The target is the DUF982 domain-containing protein from Mesorhizobium liriopis.

Target sequence: MEHLSFHTPLVIFARDPSEVVLISTVAEALAFLFVRAQREDNRHWKAALESCRIAELGRGTTTAARSTFVAAIRQAGMLVDVNLAAI

Starting minibinder sequence: MSEERREKLEEAAEIFLEILKEVDPERYEKARERVEEAIESGKGLAEIQALGVLLIKLSSRETDPEIKEKIFDAIGSALDLLMEVYEEEQR

Structure prediction before any mutation:
Amino acid sequence: MEHLSFHTPLVIFARDPSEVVLISTVAEALAFLFVRAQREDNRHWKAALESCRIAELGRGTTTAARSTFVAAIRQAGMLVDVNLAAI
Amino acid sequence: MSEERREKLEEAAEIFLEILKEVDPERYEKARERVEEAIESGKGLAEIQALGVLLIKLSSRETDPEIKEKIFDAIGSALDLLMEVYEEEQR
Repeated sequence: MEHLSFHTPLVIFARDPSEVVLISTVAEALAFLFVRAQREDNRHWKAALESCRIAELGRGTTTAARSTFVAAIRQAGMLVDVNLAAI
Repeated sequence: MSEERREKLEEAAEIFLEILKEVDPERYEKARERVEEAIESGKGLAEIQALGVLLIKLSSRETDPEIKEKIFDAIGSALDLLMEVYEEEQR
């Protein structure tokens, strides 16, 4: 697989800077985690990075990567829409 | 900018540039120059982040699992260094 895609895209209402970000692939989630690294209480952030890494290497699932990413985003205090299909 | 902050930025940049040299040698020369200029002008963190994002995008198209793993290991190592830079920048 050239790109690992989530079965349902995520919409993140990011801060610092404020913007709406669409995340459709594991690689996009990885980039988000890297650029917006959380300094404090970053255990969820690190777990999401690891889950995305193992998915890209074929040792984990995109479902697990998506779930851990959402948890990290919420723990960081950002809003995330997990059900874009309802638009 | 402290000498310690500069050294961490340069170390993180070198981690990424060594991989870029392996996977895209033509782009490596320009990227090296841009990173050096960015560190001198106070934009080093942003340029190093952009380089990391480029490598993540390249990893999605990469078919060699050894190179993919090198990119992801580099992302982790560089992030650890950059978190120390973030700590120095916190008020």

All structures and changes in binding described here were predicted by computation, and none was measured.

## Variant 1: E87→Y

The mutation E87→Y, in binder helix 4, was predicted to impair binding relative to the starting design, the initial reference. The glutamate had only grazed target R39, and the tyrosine found no steady partner. Binder Y86 reached target Q38, but binder M83 and Q90 both lost R39, so the larger ring seemed to unsettle this end of the helix.

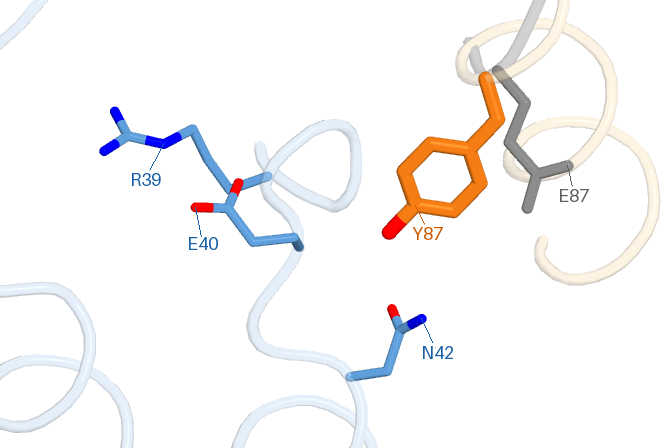
E87→Y near target R39, E40 and N42, with the old side chain in gray, the new one in orange and target residues in blue. Throughout, dashed lines are the polar contacts of just the one model drawn; some don't hold up in repeat predictions, and the text doesn't count them.

## Variant 2: K68→R

K68→R, also in helix 4, was predicted to be harmless. Arginine preserved the lysine's salt bridge with target E56 and added a hydrogen bond to that residue's backbone. Contacts elsewhere were both gained and lost. Either positive side chain apparently suited the acidic partner, and with no net benefit the reference stayed unchanged.

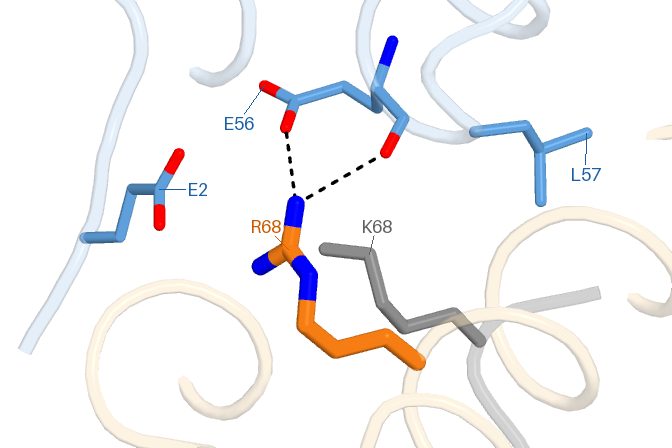
K68→R with target E2, E56 and L57.

## Variant 3: K68→Q

With K68→Q, the modelled interface deteriorated. The neutral glutamine rested against target L57 but could not form the salt bridge to E56. Since arginine had been tolerated, the positive charge was probably what mattered at this position.

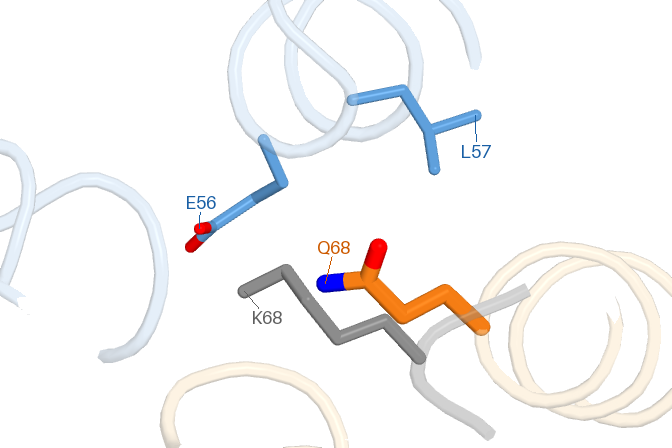
K68→Q beside target E56 and L57.

## Variant 4: I56→F

I56→F, in binder helix 3, was predicted to be very harmful. The isoleucine had nestled against A27, L30 and A31 on a target helix, whereas the variant could not be placed on the target with confidence. Alanines let a partner approach closely, and that snug fit may have left no room for a rigid aromatic ring.

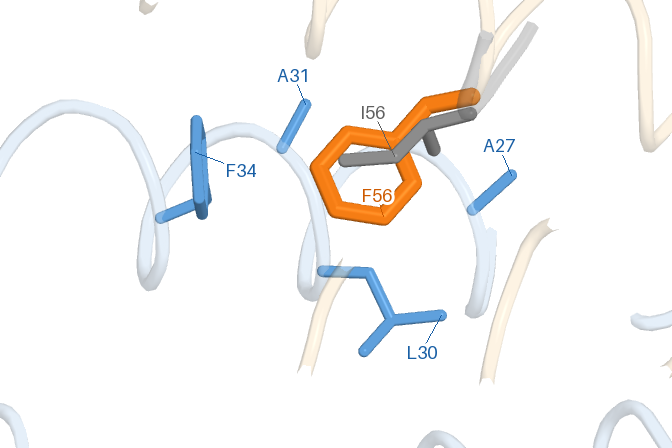
I56→F among target A27, L30, A31 and F34.

## Variant 5: I48→F

Introducing I48→F into helix 3 was expected to reduce affinity. The isoleucine had hardly reached target F34, and the phenylalanine did lie against it. However, neighboring binder Q49 lost its own packing with F34, and binder Q90 lost target R39. The new ring seemed to displace an existing contact, so extra hydrophobic surface was no advantage.

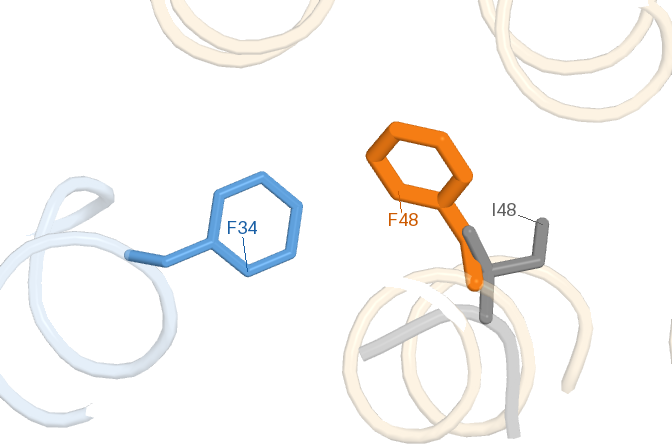
I48→F next to target F34.

## Variant 6: E69→R

The charge reversal E69→R, in helix 4, left predicted binding essentially unchanged and was not kept. Arginine maintained the packing against target L57 but gave up the glutamate's salt bridge to target R59. That bridge, made to a loop, may have contributed little, or its loss may have been offset as binder I75 and L79 reached target R53 and L49.

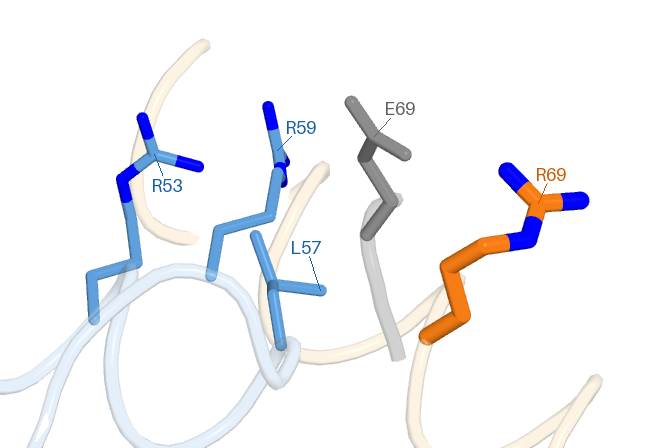
E69→R with target R53, L57 and R59.

## Variant 7: E69→P and D73→G

Together, E69→P and D73→G were predicted to be neutral. Proline lost the bridge to target R59 and only brushed L57, while glycine, like the aspartate before it, had marginal contact with target R53. Both new residues tend to destabilize helices, yet helix 4 made fresh contacts nearby, including binder I75 with target R53. The bridge to R59 again looked dispensable, but neither mutation was carried forward.

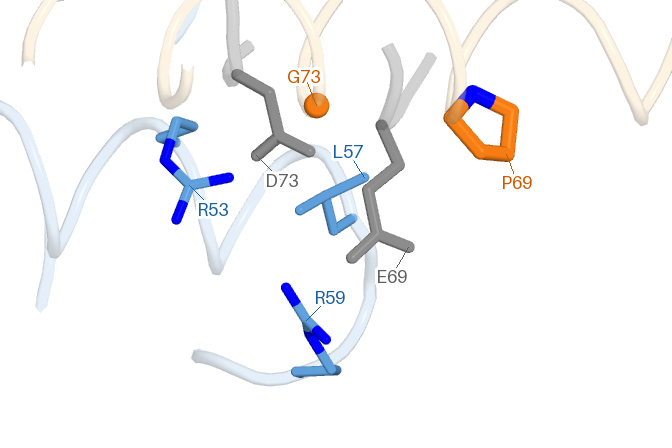
E69→P and D73→G near target R53, L57 and R59.

## Variant 8: Q49→L

Q49→L, in helix 3, was predicted to be harmful. The glutamine had both leaned on target F34 and hydrogen-bonded to the backbone of V35. Leucine touched both residues but had no polar group for that bond, and farther away binder K68 lost its bridge to target E56. The amide may have helped hold the binder in register.

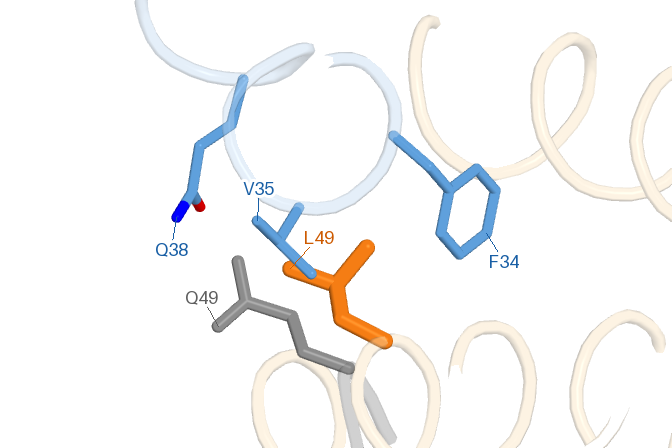
Q49→L with target F34, V35 and Q38.

## Variant 9: Q49→I and E87→V

Combining Q49→I with E87→V was expected to reduce affinity sharply. No reliable bound arrangement emerged, so new contacts could not be assessed. Isoleucine could not reproduce the glutamine's hydrogen bond to target V35, and valine removed a negative charge near target R39. Both are also branched close to the backbone, which can be awkward in a helix, and their effects could not be separated.

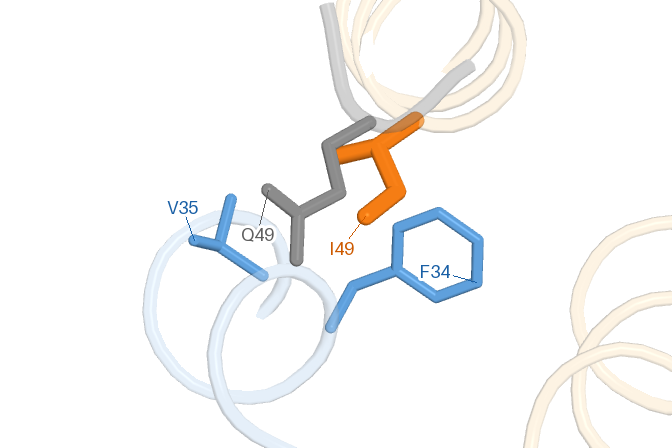
Q49→I beside target F34 and V35.

## Variant 10: M83→K

M83→K, in helix 4, was predicted to improve binding, and this variant became the reference. Methionine had touched target A37, Q38 and R39, and lysine retained A37 and Q38. Its long carbon chain could plausibly do the same packing while its charged tip better suited the polar end of this target helix.

The surroundings changed too. Binder Q49 gained a hydrogen bond to target Q38, binder Y86 also reached Q38, and binder I56 reached target F34. These gains may have outweighed the loss of binder L82's contact with F34 and binder Q90's with R39.

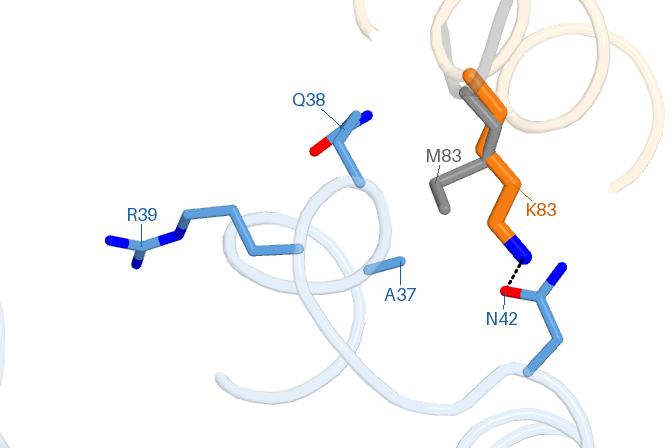
M83→K with target A37, Q38, R39 and N42.

## Variant 11: S60→F

S60→F, in helix 3, was predicted to impair binding severely against the K83 reference. The serine had sat against H3, in a loop near the target's N-terminus, and formed a hydrogen bond with it. With phenylalanine, the binder's placement became uncertain. Losing the hydroxyl, crowding a space suited to a small residue, or both could have been responsible.

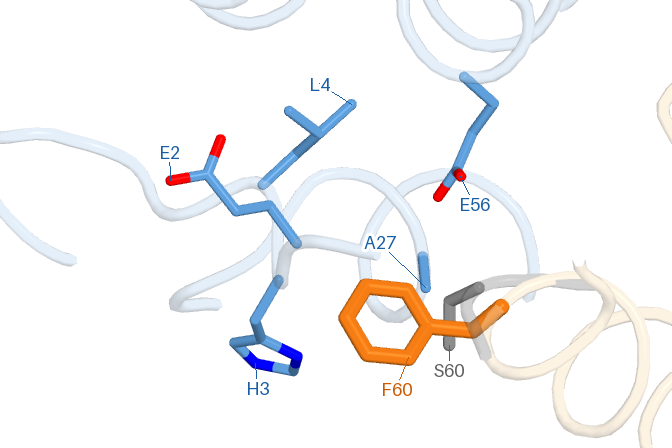
S60→F amid target E2, H3, L4, A27 and E56.

## Variant 12: Q49→R and I56→Y

The pair Q49→R and I56→Y made the modelled interface deteriorate greatly, leaving no dependable complex to inspect. In the reference, binder Q49 hydrogen-bonded to target V35 and Q38, and binder I56 fitted against target A27, L30, A31 and F34. Tyrosine may have crowded that patch as phenylalanine seemed to, although arginine's own effect was not isolated.

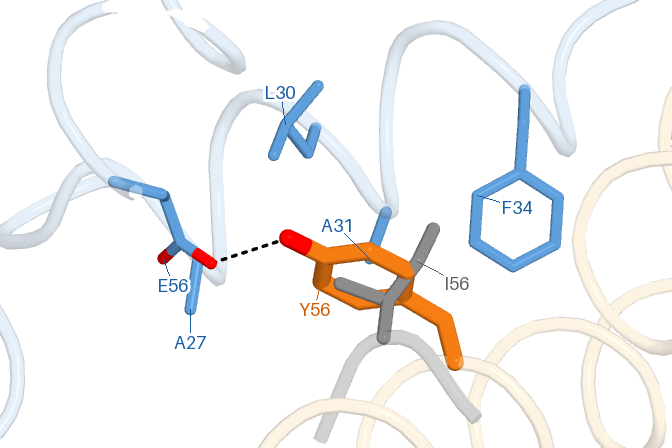
I56→Y with target A27, L30, A31, F34 and E56.

## Variant 13: L45→V and F72→L

L45→V in helix 3 and F72→L in helix 4 were together expected to enhance affinity, and both entered the reference. Position 45 only skimmed target Q38 before and after. At position 72, phenylalanine had spanned target L30, R53, E56 and L57, while leucine kept just L57.

Around the smaller side chain, binder D73 formed a salt bridge with target R53, and binder E69 settled against target L57. Binder K68 traded a hydrogen bond to the backbone of target E56 for packing against that residue. Removing the ring may have let its neighbors fit better, but neither mutation was tested alone.

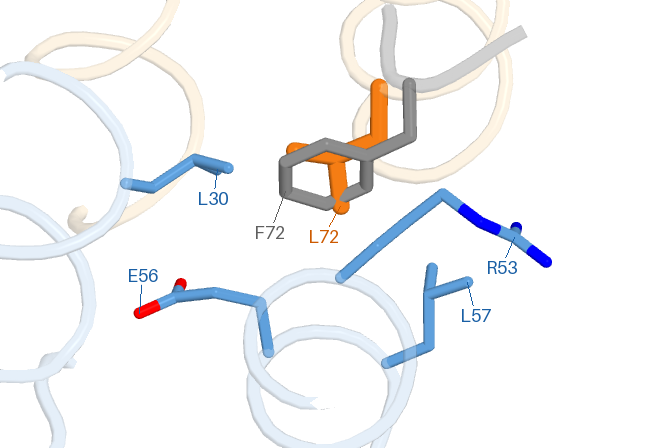
F72→L with target L30, R53, E56 and L57.

## Variant 14: Q49→M

Q49→M was predicted to be strongly harmful relative to the new reference. Methionine preserved the packing against target F34 and V35 but lost the hydrogen bonds to the V35 backbone and to Q38. Because it resembles glutamine in length and flexibility, the result pointed, as leucine had, to the importance of the polar amide.

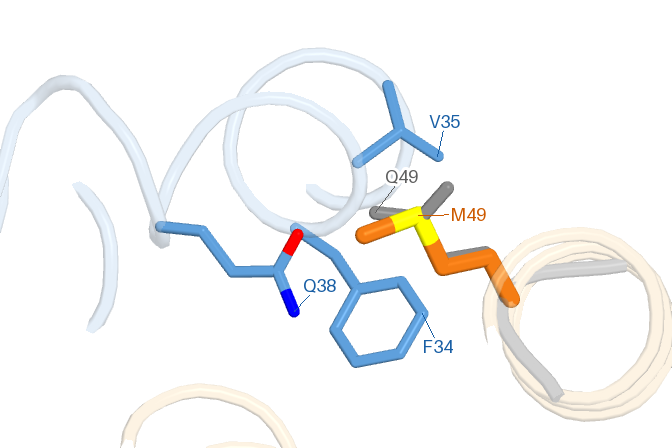
Q49→M against target F34, V35 and Q38.

## Variant 15: L72→I

The modelled interface deteriorated with L72→I. Isoleucine touched target R53 and E56 as well as the leucine's partner L57, and its backbone hydrogen-bonded to R53. Elsewhere, however, binder I56 lost target F34, binder K83 lost target A37, and binder Y86 lost target R39. Moving the side chain's branch point may have shifted the whole binder, enriching one spot at the expense of others.

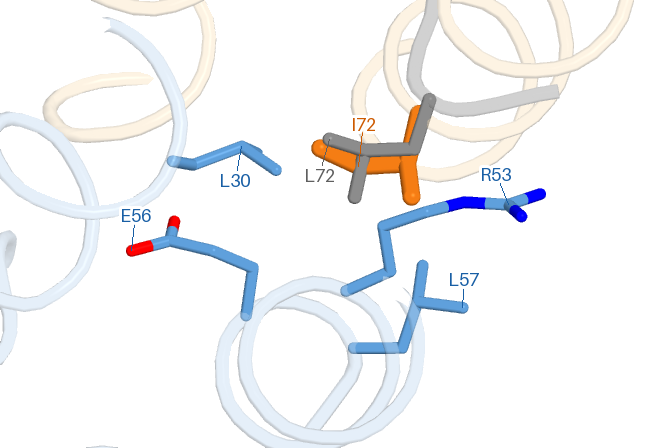
L72→I among target L30, R53, E56 and L57.

## Variant 16: I75→G and L82→A

I75→G and L82→A, both in helix 4, were predicted to impair binding drastically. Binder I75 had lain against target F34, and binder L82 against target Q38. Without these side chains, no convincing binding mode was found. The pair stripped away hydrophobic surface, and glycine may also have loosened the helix, so either mutation could have contributed.

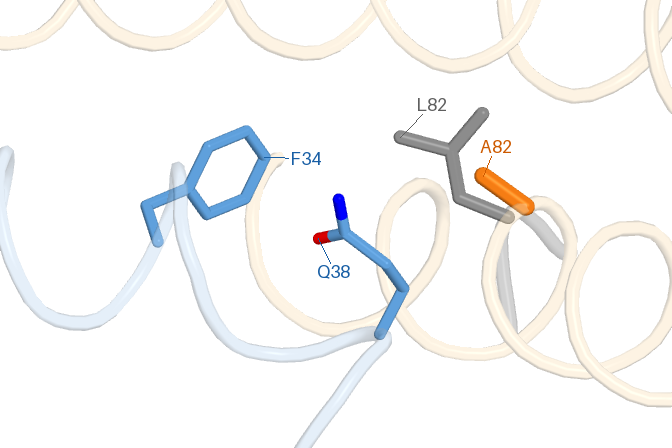
L82→A near target F34 and Q38.

## Variant 17: I19→M

I19→M, in binder helix 1, was predicted to be helpful and was kept. Neither isoleucine nor methionine made steady contact with the target, and the only gain was distant, where binder K83 reached target D41. An adjustment of the binder's internal packing was possible, but the contacts did not establish a cause.

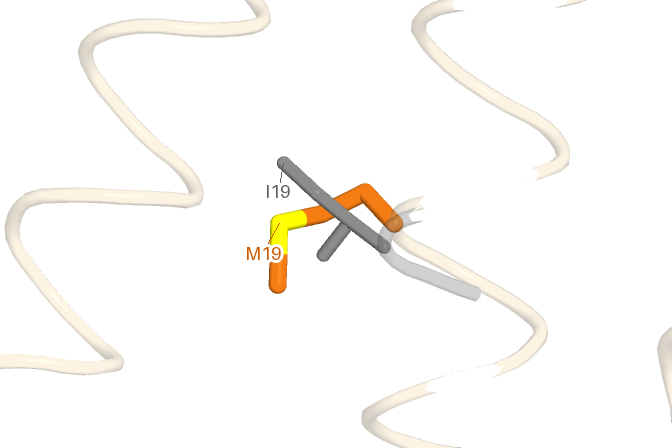
I19→M, with no target residue close enough to be drawn.

## The resulting design

The best design carried I19→M, L45→V, F72→L and M83→K. Its predicted binding was far better than that of the starting design, and its interface was modelled with confidence.

Final sequence: MSEERREKLEEAAEIFLEMLKEVDPERYEKARERVEEAIESGKGVAEIQALGVLLIKLSSRETDPEIKEKILDAIGSALDLLKEVYEEEQR

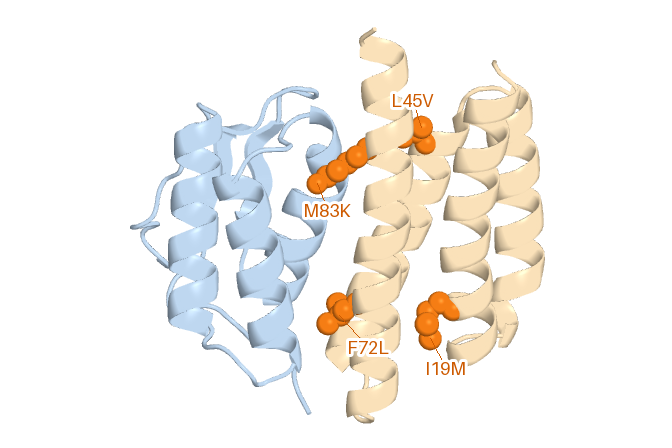
The final complex, with the target in pale blue, the binder in pale orange and the mutated side chains as orange spheres.

## What the predictions favor

The predictions favor hydrophobic coverage of target A27, L30, A31, F34 and A37, supplied by binder F16, V53, I56, I75, L79 and L82. Position 56 suited isoleucine, and position 72 suited leucine against target R53 and L57, at least alongside V45. Aromatic replacements at binder positions 48, 56, 60 and 87 were all disfavored, as was trimming I75 and L82 together.

Around this patch, the predictions favor specific polar partners. Binder position 49 called for glutamine, hydrogen-bonded to the target's V35 backbone and Q38, and hydrophobic substitutes are best avoided. Small, polar binder S60 was preferred to phenylalanine beside target H3. Binder position 68 needed a positive charge for target E56, whereas binder E69's bridge to target R59 appeared optional. In the final model, binder D73 paired with target R53, and binder K83 combined packing against target A37 and Q38 with a salt bridge to D41. Overall, the predictions favor side chains that fit without displacing their neighbors and that preserve these hydrogen bonds and key charge pairs.